# Nanobody design review: an alpha/beta hydrolase fold protein

The target was an alpha/beta hydrolase fold protein from Hyphomicrobiales.

Target sequence: MDSAFIEPTLDAGAAVGQLVLVPGLGCTEQLFAGQVCRLARHSRVRFADTRRDDTIAGMARRLLEEVDGPFALAGLSMGGYVAMEVVRQAPSRVTRLALLDTTAAPDAESAREFRLKLSDLALRGHLDEVHEALWPRLVAPSRRDDAVLEGQVYSMLVATGGAAFARQQNAIIGRADSRPVLEGVAVPTLIVVGSEDIVTPVATAAEMAGLVPGARLTVVEGSGHLSTMEAAATVADAMEEWLTH

Starting nanobody, numbered sequentially: EVQLVESGGGVVQPGGSLRLSCAASGFTSSIDVSYWYRQAAGIERELIAAILNDGSTFYVDSVKGRFTISRDNSENTMYLQMNSLRAEDTGLYYCARLHDVSPRNPGYRVFEPSWGQGTLVTVSS

Every structure and outcome described here was computed, and none was measured.

## Y to T at position 108, F to Q at 111, E to D at 112

Together, these CDR3 edits were predicted to impair binding, so the starting design remained the baseline. Its Y108 lay against target T218 and T234, its F111 against target L217 and V219, and its E112 formed a salt bridge with target R216. The candidate could not be placed reliably. Removing the rings and shortening the acid may each have weakened the fit.

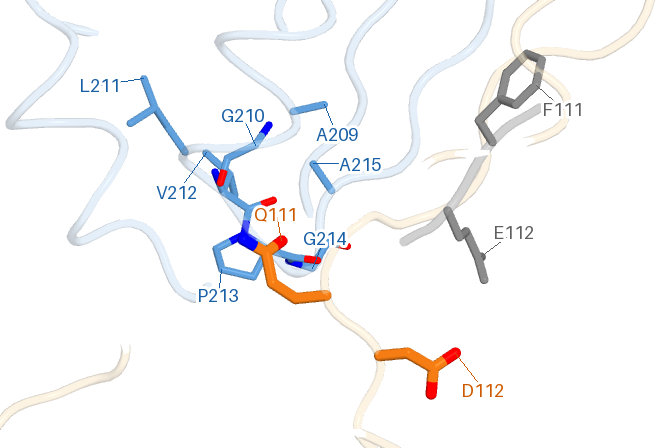
F to Q at 111 and E to D at 112, overlaid on the baseline pose near target P213 and A215, with old side chains gray, new ones orange and target residues blue. Here and below, any dashes link polar atoms that lie close in one sampled model; the text counts only contacts that most of the models share.

## Y to I at position 108, R to Y at 109, F to I at 111

This candidate brought a large predicted loss. In the baseline, binder R109 and F111 made backbone hydrogen bonds with target V219 and L217, pairing CDR3 with a target strand. No dependable pose emerged after the edits. Isoleucine generally suits strands, but perhaps could not replace the broad aromatic surfaces at 108 and 111.

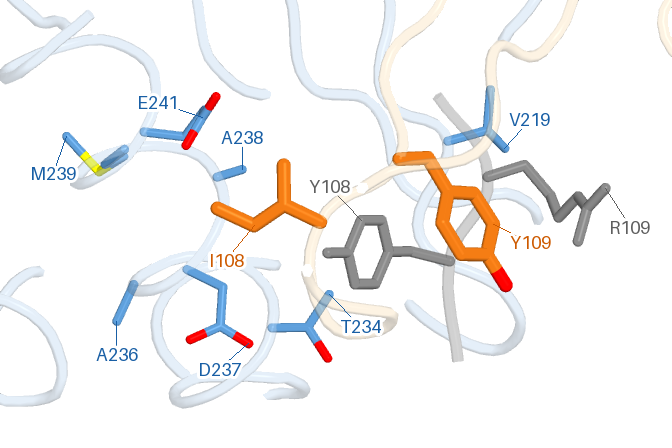
Y to I at 108 and R to Y at 109, overlaid on the baseline pose near target V219 and T234.

## R to L at position 109

Alone, this edit was expected to hurt binding greatly. Binder R109 had held target V219 through its backbone, which leucine could also do, yet the candidate's placement was uncertain. The contacts did not explain the loss.

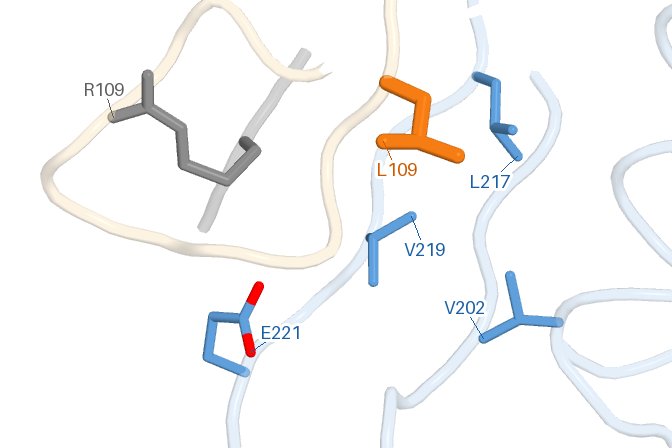
R to L at 109, overlaid on the baseline pose near target V219 and E221.

## F to P at position 58, Y to F at 108, F to D at 111

The combination underperformed badly in silico and gave no trustworthy pose. Binder F58, in CDR2, had rested on target E207, and proline may have distorted the backbone there. Position 108 lost its hydroxyl, while aspartate at 111 would have brought a charge against the nonpolar target L217 and V219. Any of these could have contributed.

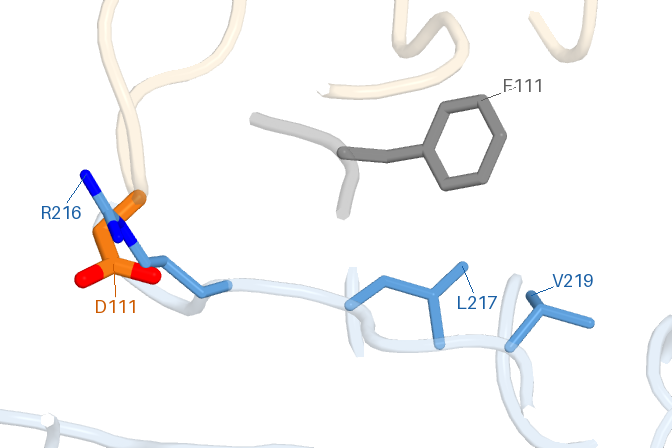
F to D at 111, overlaid on the baseline pose near target R216, L217 and V219.

## Y to N at position 108

A predicted loss followed this single edit, and the starting design stayed the baseline. The new contacts could not be established, but small, polar asparagine probably could not span target T218 and T234 as the tyrosine had.

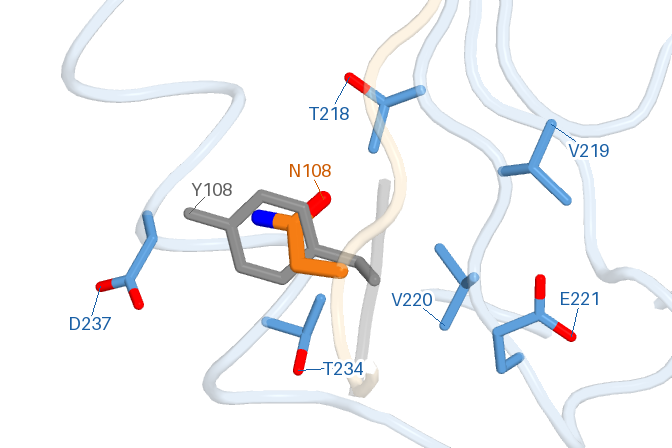
Y to N at 108, beside target T218, T234 and D237.

## R to L at position 109, V to T at 110, P to I at 113

These edits produced a large predicted gain and were all carried into the new baseline. Binder L109 kept the backbone bond to target V219. Binder V110 and P113 had only grazed the target, whereas T110 settled against target R216 and I113 against target P213. In CDR2, binder L52 gained contact with target A206, and binder N53 met target A203 and hydrogen-bonded to its backbone.

Replacing proline may have relaxed the loop while supplying a nonpolar partner for the target's proline ring. Since leucine at 109 had underperformed alone, the gain apparently depended on one or both accompanying edits.

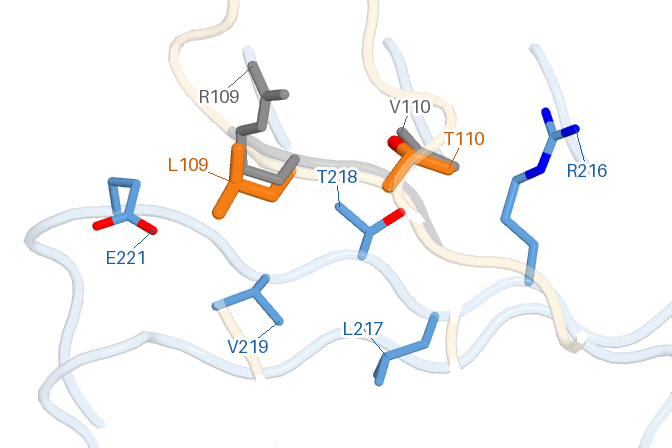
R to L at 109 and V to T at 110, beside target R216, T218 and V219.

## Y to I at position 108

Against the new baseline, this edit was predicted to impair binding severely. Binder I108 still touched target T234 but no longer reached target T218. As with asparagine, the side chain seemed too short to bridge the target's strand and helix.

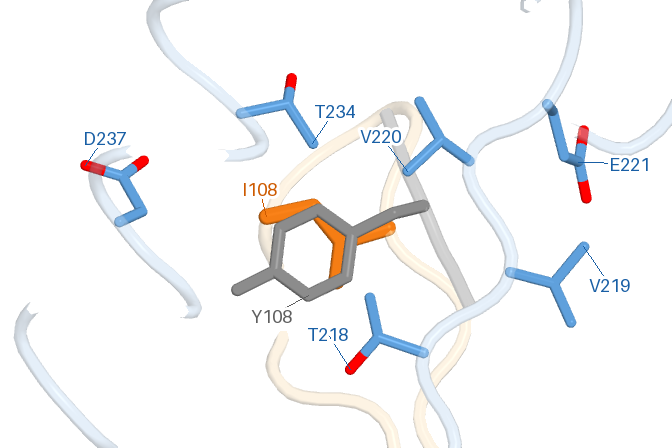
Y to I at 108, beside target T218 and T234.

## D to L at position 54, Y to F at 108, F to Y at 111

The result was a large predicted loss, with no reliable pose. Binder D54 had contacted target A203 before becoming nonpolar. Both CDR3 rings survived, but 108 lost a hydroxyl and 111 gained one where it had faced target L217 and V219. Aromatic character alone may therefore be insufficient, although the edit at 54 clouded that inference.

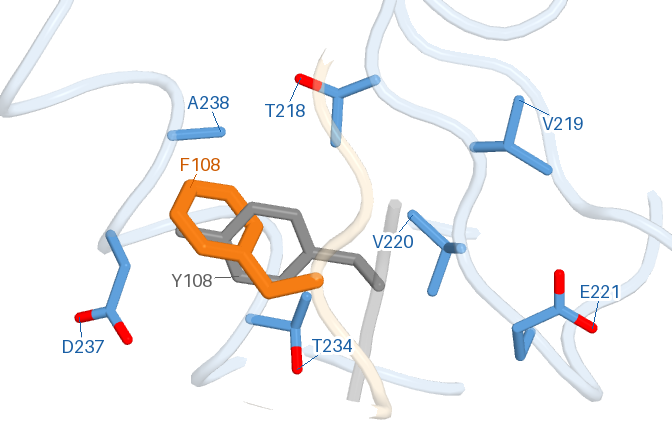
Y to F at 108, beside target T218, T234 and D237.

## L to I at position 52, D to E at 54, G to S at 107

This candidate fell far below the baseline in silico. Binder L52 had covered target A203, A206 and E207, but I52 reached only A203. Binder E54 made no stable contact, and its neighbour N53 lost its hold on target A203. In CDR3, the backbone bond from G107 to target E221 gave way to a glancing touch by serine. Both loops appeared to loosen despite the modest chemical changes.

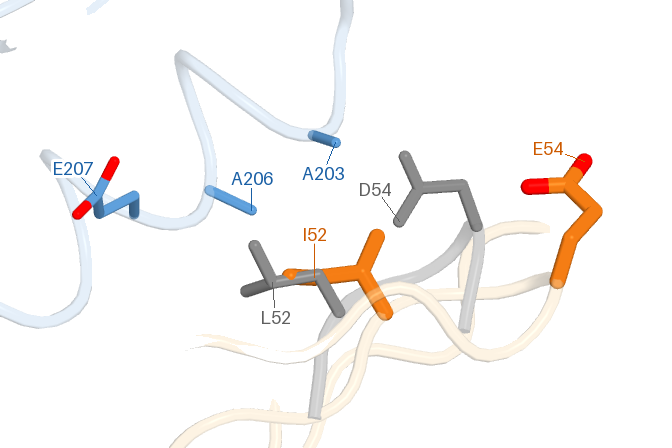
L to I at 52 and D to E at 54, beside target A203, A206 and E207.

## F to K at position 58

This edit was predicted to improve binding and joined the baseline. By this stage binder F58 only brushed target R179 and E207, whereas K58 lay against E207. A flexible, positive side chain plausibly suited that acidic neighbour, although no salt bridge was modelled.

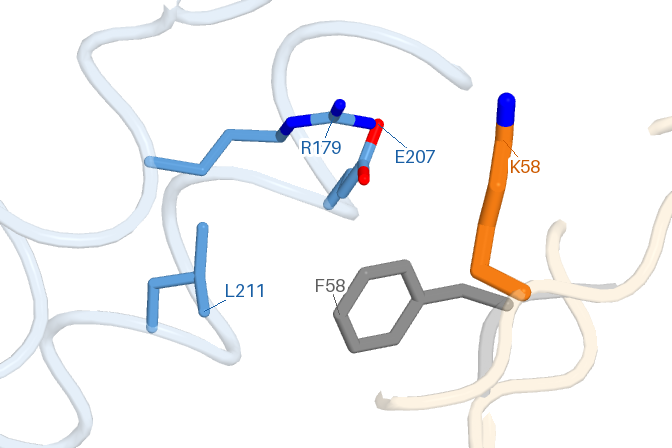
F to K at 58, beside target R179, E207 and L211.

## Y to H at position 35, N to M at 53, L to Y at 109

These edits were expected to hurt considerably, and the binder's position became uncertain. Binder Y35, in CDR1, had hydrogen-bonded to the backbone of target A206 and leaned on target G210, while binder N53 bonded to the backbone of target A203. Shorter histidine and nonpolar methionine may have forfeited those bonds. Tyrosine at 109 again came with other edits, leaving its own effect unknown.

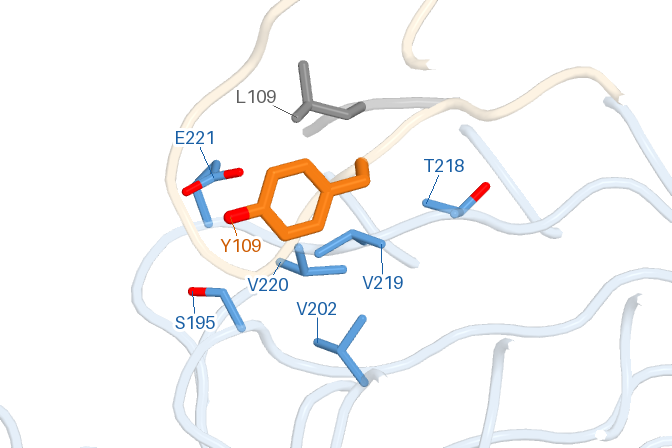
L to Y at 109, overlaid on the baseline pose near target V202, V219 and E221.

## F to I at position 111, E to L at 112, I to D at 113

A steep predicted loss accompanied this set, which yielded no credible pose. Isoleucine removed the ring that had covered target L217 and V219, leucine could not form the salt bridge to target R216, and aspartate offered a charge to nonpolar target P213. Each was a plausible mismatch, but none was tested alone.

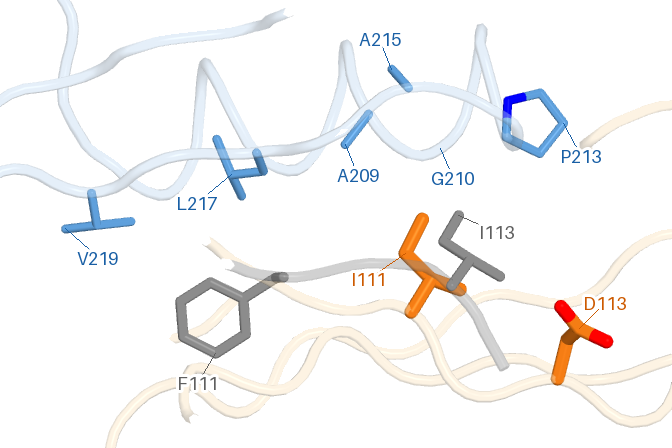
F to I at 111 and I to D at 113, overlaid on the baseline pose near target P213, L217 and V219.

## L to V at position 52

This single edit strongly underperformed in silico. Binder V52 kept target A203 but lost A206 and E207. Binder N53 also released target A203, and framework Y37 left target P213. A new hydrogen bond from binder T110 to target T218 did not compensate. Valine and the earlier isoleucine both branch close to the backbone, suggesting that leucine's shape and reach helped seat CDR2 on the target helix.

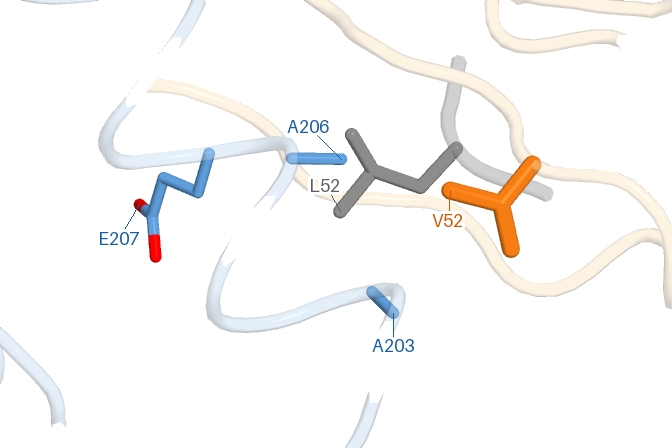
L to V at 52, beside target A203, A206 and E207.

## D to L at position 54, G to E at 107, L to M at 109

Predicted binding dropped sharply, and the nanobody adopted a different pose. In the baseline, binder D54 and G107 only skimmed target A203 and E221, while binder L109 bonded to the backbone of target V219. Afterwards, binder L54 contacted target L127, D128 and Y154, M109 contacted target T28 and A159, and E107 grazed target E29. These contacts more likely reflected loss of the original fit than a useful second site.

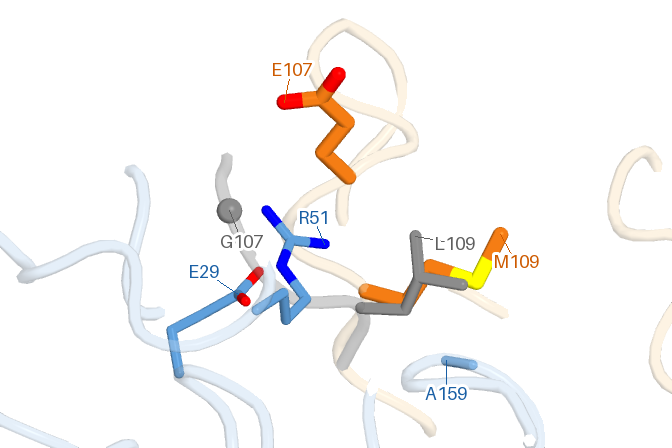
L to M at 109 and G to E at 107 near target E29, R51 and A159, with the baseline binder overlaid on the candidate's pose.

## The final design and what the target wants

The best design combined F to K at position 58, R to L at 109, V to T at 110 and P to I at 113. It far outperformed the starting nanobody in silico.

Final sequence: EVQLVESGGGVVQPGGSLRLSCAASGFTSSIDVSYWYRQAAGIERELIAAILNDGSTKYVDSVKGRFTISRDNSENTMYLQMNSLRAEDTGLYYCARLHDVSPRNPGYLTFEISWGQGTLVTVSS

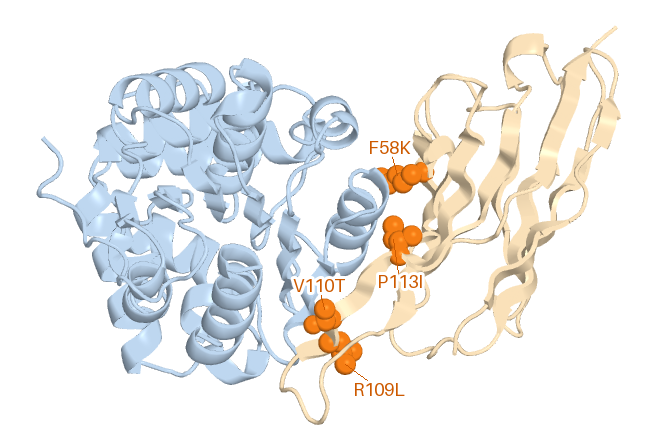
The final complex, with the target pale blue, the binder pale orange and the side chains changed from the start as orange spheres.

The predictions favored a CDR3 paired with the target strand, through backbone bonds from binder L109 and F111 to target V219 and L217. Around that pairing, they favored tyrosine at 108 across target T218 and T234, phenylalanine at 111 over target L217 and V219, threonine at 110 and glutamate at 112 against target R216, and nonpolar isoleucine at 113 on target P213.

Along the target helix, they favored leucine at binder position 52, lysine at 58 beside target E207, and hydrogen-bonding side chains at 35 and 53. Binder I31 and V33 added nonpolar contacts, while framework Y37, L47 and W115 covered target G210, L211 and P213.

Single edits supported binder Y108, L52 and K58 most directly, and the other preferences rested on combined edits or retained contacts. The predictions argued against smaller side chains at 108, beta-branched ones at 52 and leucine at 109 without its accompanying edits. Less certainly, they disfavored acids at 111 or 113 and giving up the salt bridge at 112.